The target is a Streptomyces killer toxin-like beta/gamma crystallin domain-containing protein from Actinomycetes, possibly just one domain of it.

Target sequence: MNQRAKRVVLSTLTTVVAAASLTLATTTQASAIDKVPCSSGEFLQIDIHPTHGPTQPLCYANAGTLEFARGWWITKISTGNNRVQWHGDGRWQPDTPINKWTVFTWPNHPGGVSVTGIRIL

Starting minibinder sequence: GFDFSRLDQARISAATFDALTEEELEDDDGDETVYRATAPDGEVYYLVERNPPADSAPDMSTVIAYRLRDAQ

Predicted starting complex, target first:
Amino acid sequence: MNQRAKRVVLSTLTTVVAAASLTLATTTQASAIDKVPCSSGEFLQIDIHPTHGPTQPLCYANAGTLEFARGWWITKISTGNNRVQWHGDGRWQPDTPINKWTVFTWPNHPGGVSVTGIRIL
Amino acid sequence: GFDFSRLDQARISAATFDALTEEELEDDDGDETVYRATAPDGEVYYLVERNPPADSAPDMSTVIAYRLRDAQ
Repeated sequence: MNQRAKRVVLSTLTTVVAAASLTLATTTQASAIDKVPCSSGEFLQIDIHPTHGPTQPLCYANAGTLEFARGWWITKISTGNNRVQWHGDGRWQPDTPINKWTVFTWPNHPGGVSVTGIRIL
Repeated sequence: GFDFSRLDQARISAATFDALTEEELEDDDGDETVYRATAPDGEVYYLVERNPPADSAPDMSTVIAYRLRDAQ
């Protein structure tokens, strides 16, 4: 078999072994990311507000996913030492996560965008 | 475009970013805007703002901070 067919077979065998390994790893996955005081630049900080209320900073650490009810608006993401996606318009975005030590904003939306989730990878 | 050869990425907190005073230096055909930014303690950063393609929704920007590499 050529290298591509060998890689496909190895991917299948890796998938079987990886499925067993992923099953063991995924059984230990924590549910939500950890909410922490905004006391270190290493934490993910989001600036977020309810539809009728002031913007407040919330900070998070460690890999995981948090989902919000509707009615929250995000104006800024400061990733700190984290790679980050956010959930809006029915999808996790951006497809390539926001890199560490990056500030992400919506310049044409001063009130922010509707957000229903945040994820640290 | 802007010359990054003498710059290193800086790790700045959200609080530091919010406290910066910015001056626009360069706008590279709307893809990147470079600012010289000064913190209250006098530390100087160079901020590179990148806009996503125009068909991205919502309209989004990323900002990465840099500092001039120190001489040894």

Every structure and outcome here is a computed prediction, and none comes from a laboratory measurement.

## Step 1: I64F

Problem: The binder's I64, in strand 5, only grazes the target's W101 and T102. Could I64F boost affinity for the target?

Solution: No, it is predicted to reduce binding sharply. The variant has no reliable docked arrangement, so its contacts cannot be read. A large, rigid ring may not fit here. The starting design remains the running best.

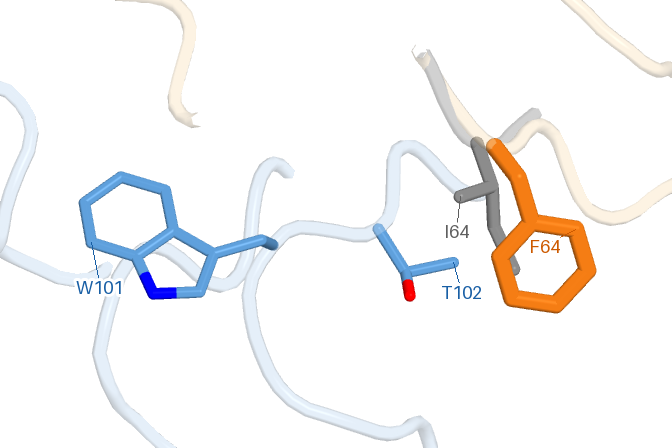
I64F near the target's W101 and T102, with the variant laid onto the earlier pose (old side chain gray, new one orange, target residues blue). The close-ups each come from a single predicted structure, whose polar contacts are dashed; some don't hold up in repeat predictions, and the text doesn't count them.

## Step 2: T62V

Problem: T62, in the binder's strand 5, rests against the target's T102 and F104. Would you expect T62V to destabilise the complex?

Solution: Yes, the modelled complex is greatly destabilised. V62 keeps F104 but loses T102. That lost contact may contribute, though it hardly explains so large an effect from a side chain of similar size. T62 stays.

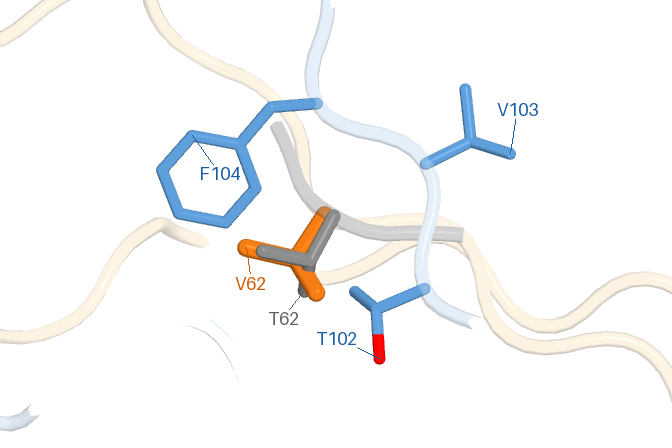
T62V with the target's T102, V103 and F104.

## Step 3: F17L

Problem: F17, in the binder's helix 1, lies against the target's V103. True or false: compared with the running best, F17L changes binding very little.

Solution: False; predicted binding deteriorates. L17 still reaches V103, but the binder shifts and its A14 loses contact with the target's Q45. A broad aromatic ring probably seats the helix better than leucine does. F17 is retained.

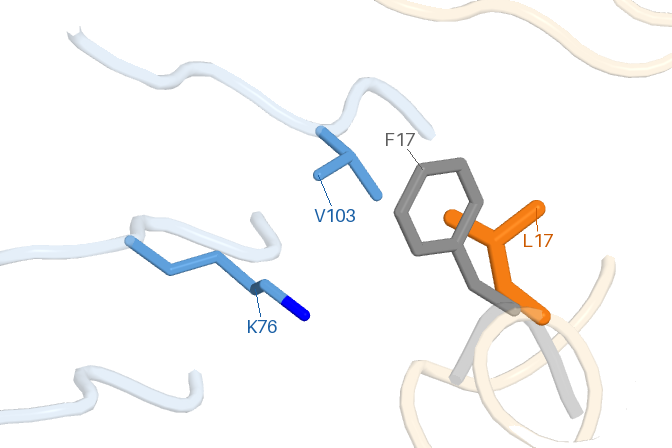
F17L with the target's K76 and V103.

## Step 4: V63I

Problem: The binder's V63, in strand 5, forms a backbone-to-backbone hydrogen bond with the target's V103. Would you expect V63I to help the binder engage the target?

Solution: Yes, the prediction is that it helps. I63 preserves the backbone pairing, and the binder's Q9 gains a hydrogen bond to the backbone of the target's W101. Isoleucine keeps the beta-branching that suits a strand, and its extra carbon may help the strand settle. V63I joins the running best.

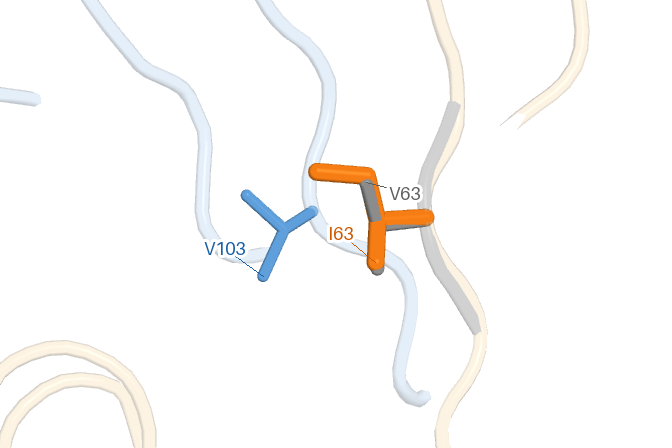
V63I with the target's V103.

## Step 5: M60Y

Problem: M60, in the binder loop leading into strand 5, touches the target's F104. Could M60Y boost affinity?

Solution: Yes, it likely boosts binding. Y60 also touches F104, while the binder's Q9 loses its bond to W101. The contacts alone do not explain the gain, but a flat ring may suit the aromatic F104 better than flexible methionine does. M60Y is carried forward alongside V63I.

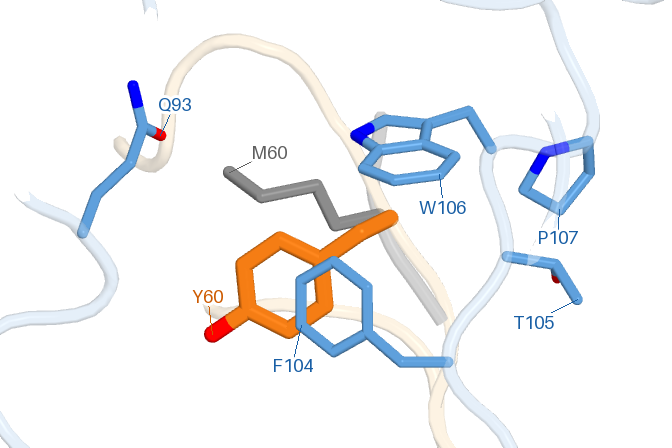
M60Y with the target's Q93, F104, T105, W106 and P107.

## Step 6: D18L

Problem: D18, in the binder's helix 1, forms a salt bridge with the target's K76 but also sits near the target's negatively charged D47. Would you expect D18L to destabilise the complex?

Solution: Yes, the complex is likely destabilised. L18 makes no consistent contact with the target. Leucine removes both the repulsion and the salt bridge, and the result suggests that the salt bridge matters more. D18 stays.

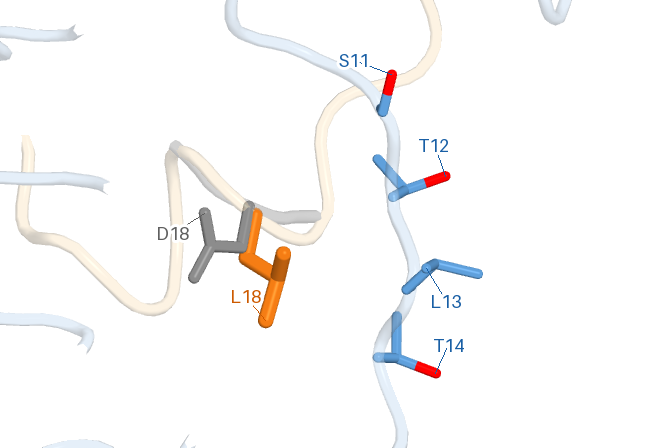
D18L with the target's S11, T12, L13 and T14, the old binder being laid onto the new pose.

## Step 7: T62I

Problem: The binder's T62 still contacts the target's T102 and F104. True or false: compared with the running best, T62I changes binding very little.

Solution: True, according to the prediction. I62 touches both residues, and the binder's Q9 regains its bond to W101. The threonine hydroxyl thus seems dispensable. Threonine and isoleucine both reach T102, which may be what separates them from valine, although valine was tried in an earlier design. The mutation is not adopted.

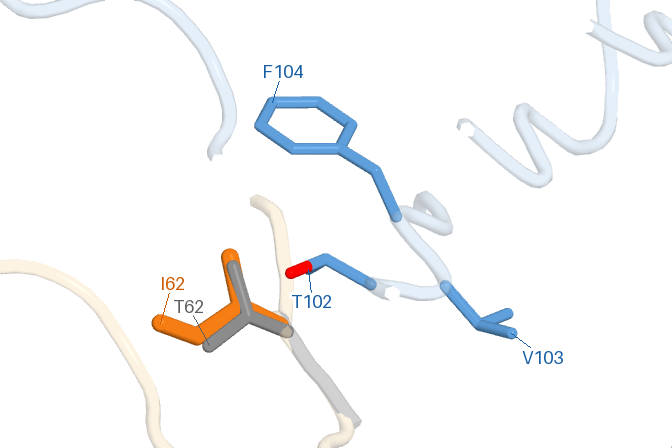
T62I with the target's T102, V103 and F104.

## Step 8: Y60L

Problem: The binder's loop residue Y60 leans on the target's F104. Would you expect Y60L to help the binder engage the target?

Solution: No, it is expected to hinder engagement severely. Yet L60 touches both F104 and W106, and the binder's F17 picks up the target's K76, so the contacts do not account for the drop. Perhaps this aromatic surface suits a ring best, accommodates flexible methionine and fits branched leucine poorly. Y60 is retained.

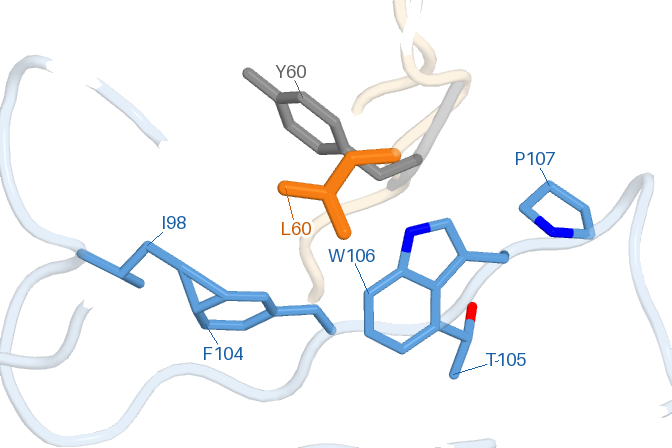
Y60L with the target's I98, F104, T105, W106 and P107.

## Step 9: F17Y

Problem: The binder's helix residue F17 meets the target's V103. Could F17Y boost affinity?

Solution: No, binding likely stays level. Y17 contacts K76 as well as V103. Elsewhere, the binder's I63 settles against V103, while its D59 loses a hydrogen bond to the target's H109. That tyrosine is tolerated where leucine is not supports a preference for a ring. The running best keeps F17.

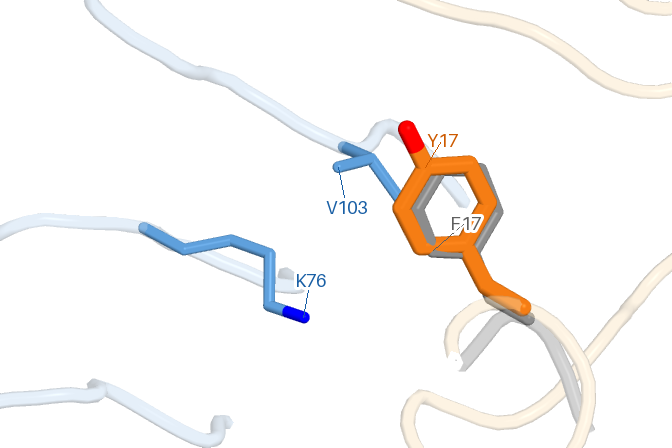
F17Y with the target's K76 and V103.

## Step 10: I64L

Problem: I64, in the binder's strand 5, makes only glancing contact with the target's W101 and T102. Would you expect I64L to destabilise the complex?

Solution: No, complex stability likely stays the same. L64 rests against T102, with no evident benefit. Leucine has about the same volume as isoleucine, so it probably avoids the crowding suspected for phenylalanine. I64 stays.

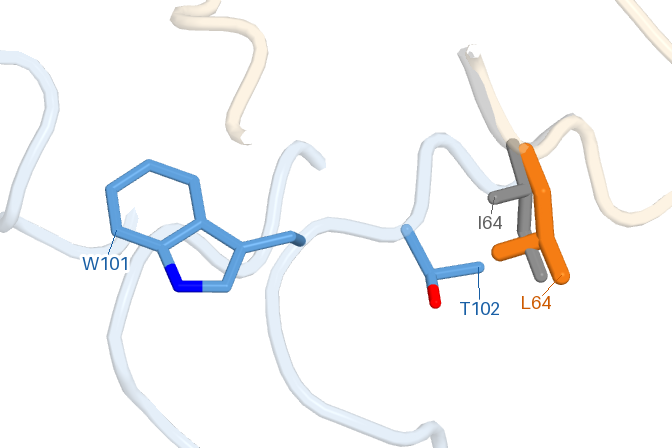
I64L with the target's W101 and T102.

## Step 11: D59Q

Problem: The binder's loop residue D59 hydrogen-bonds to the target's N108 and H109 and also nestles against N108. True or false: compared with the running best, D59Q changes binding very little.

Solution: True; predicted binding is about the same. Q59 loses those hydrogen bonds and merely brushes W106, P107, N108 and H109. Bonds between loops may add little when water can satisfy the same groups. D59 is kept.

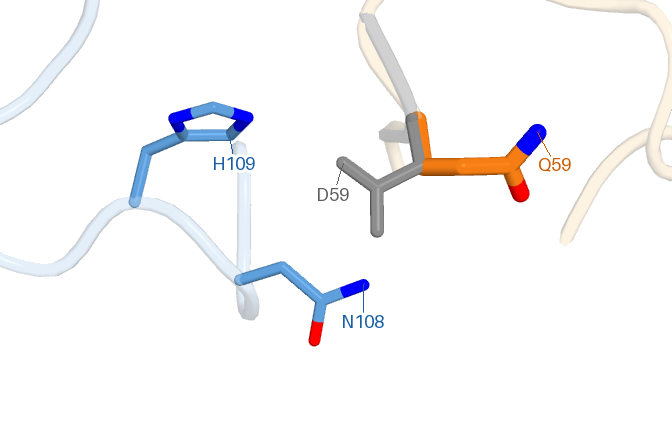
D59Q with the target's N108 and H109.

## Step 12: A57E

Problem: The backbone of the binder's loop residue A57 hydrogen-bonds to the target's R91. Would you expect A57E to help the binder engage the target?

Solution: No, modelled engagement seems unaffected. E57 keeps the backbone bond but forms no salt bridge with R91, and the binder's D59 loses its bond to H109. The side chain probably matters little because the contact runs through the main chain. A57 stays.

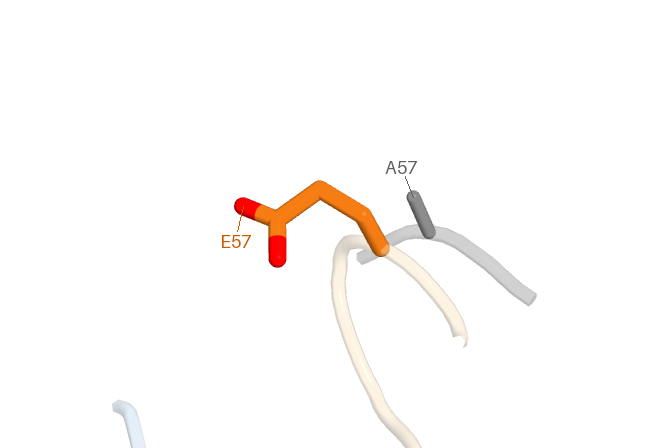
A57E, with no target residue close enough to be drawn.

## Step 13: R11M

Problem: R11, in a binder loop ahead of helix 1, lies against the target's W101. Could R11M boost affinity?

Solution: No, predicted binding holds level. M11 lies against W101 too. This suggests that arginine meets the tryptophan mainly through its long chain, and that its positive charge is not required. The mutation is left out.

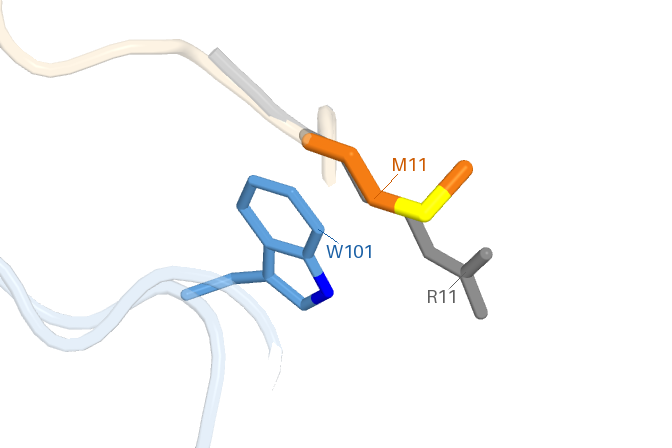
R11M with the target's W101.

## Step 14: P58Y

Problem: The binder's loop residue P58 tucks against the target's W86, W106 and V113. Would you expect P58Y to destabilise the complex?

Solution: No, computed stability is about the same. Y58 gives up those partners and only skims D89, R91 and Q93. The contacts do not explain why leaving a hydrophobic patch costs so little, though the neighbouring strand may hold the binder well enough. P58 is retained.

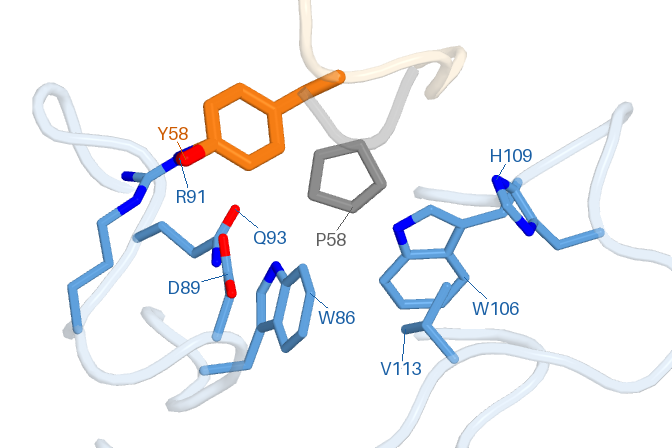
P58Y with the target's W86, D89, R91, Q93, W106, H109 and V113.

## Step 15: S61I

Problem: S61, in the binder's strand 5, pairs its backbone with that of the target's T105 and touches P107. True or false: compared with the running best, S61I changes binding very little.

Solution: False; predicted binding improves. I61 keeps the backbone bond and the P107 contact, and now also packs against T105. Elsewhere, the binder's Y60 reaches W106, I63 presses on V103 and Q9 bonds to the W101 backbone again. Isoleucine favours strand geometry and offers more nonpolar surface than serine, which probably tightens the whole pairing. S61I joins V63I and M60Y in the running best.

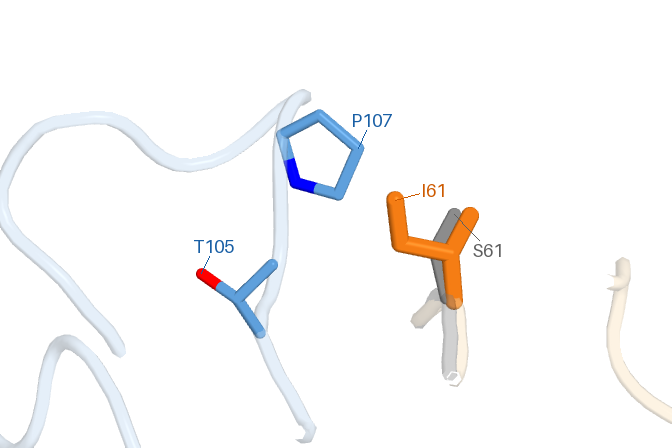
S61I with the target's T105 and P107.

## Step 16: I64N

Problem: The binder's I64 remains in faint contact with the target's W101 and T102. Would you expect I64N to help the binder engage the target?

Solution: No, engagement seems unaffected in the prediction. N64 hydrogen-bonds to T102 and to the W101 backbone, while the binder's Q9 loses its own bond to that backbone. The gain and loss may offset each other. This position appears to accept polar and nonpolar side chains of moderate size. I64 stays.

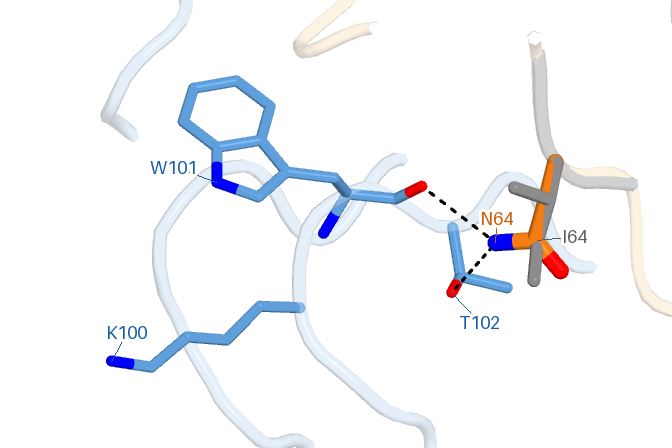
I64N with the target's K100, W101 and T102.

## Step 17: R11Q

Problem: The binder's loop residue R11 still rests on the target's W101. Could R11Q boost affinity?

Solution: No, binding likely stays level. Q11 maintains the W101 contact, while the binder's Q9 loses its bond to W101. Arginine, methionine and glutamine all seem long enough to lie against the ring, whatever their charge or polarity. The running best is unchanged.

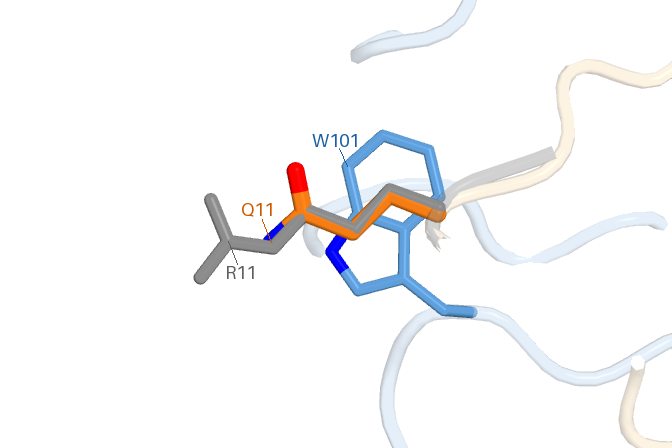
R11Q with the target's W101.

## What this target wants from a binder

The best design overall carries M60Y, S61I and V63I. It is predicted to bind far better than the starting design, with a confidently modelled interface.

Final sequence: GFDFSRLDQARISAATFDALTEEELEDDDGDETVYRATAPDGEVYYLVERNPPADSAPDYITIIAYRLRDAQ

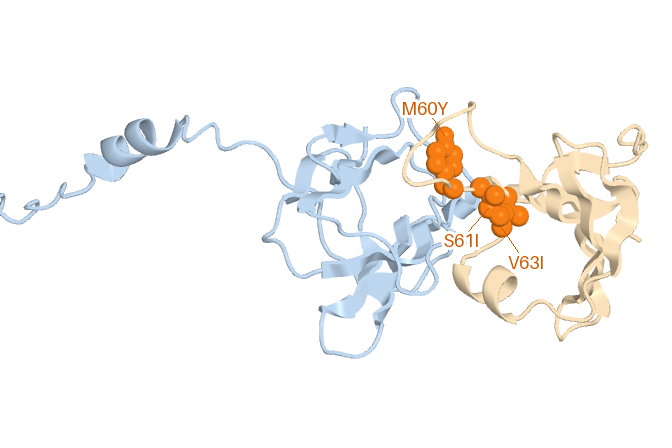
The whole final complex, with the target pale blue, the binder pale orange and the side chains that differ from the start shown as orange spheres.

The predictions favour a binder that pairs a strand with the target's V103 to T105 stretch. Binder positions 61 and 63 supply the backbone hydrogen bonds, and isoleucine does better at each than the smaller residue it replaces. Position 60 does best with tyrosine against the target's F104 and W106. Position 62 accepts threonine or isoleucine, both of which span the target's T102 and F104.

In the binder's helix, the predictions favour an aromatic ring at position 17 against the target's V103, and aspartate at position 18 opposite the target's K76. Binder positions 11, 57, 58 and 59 tolerate the mutations tried, and position 64 accepts isoleucine, leucine or asparagine.

The predictions argue against leucine at binder positions 17, 18 and 60, valine at 62 and phenylalanine at 64. They also caution against judging a mutation by added contacts alone, since leucine at 60 touches more of the target yet fares far worse, and the new hydrogen bonds from asparagine at 64 bring no net gain.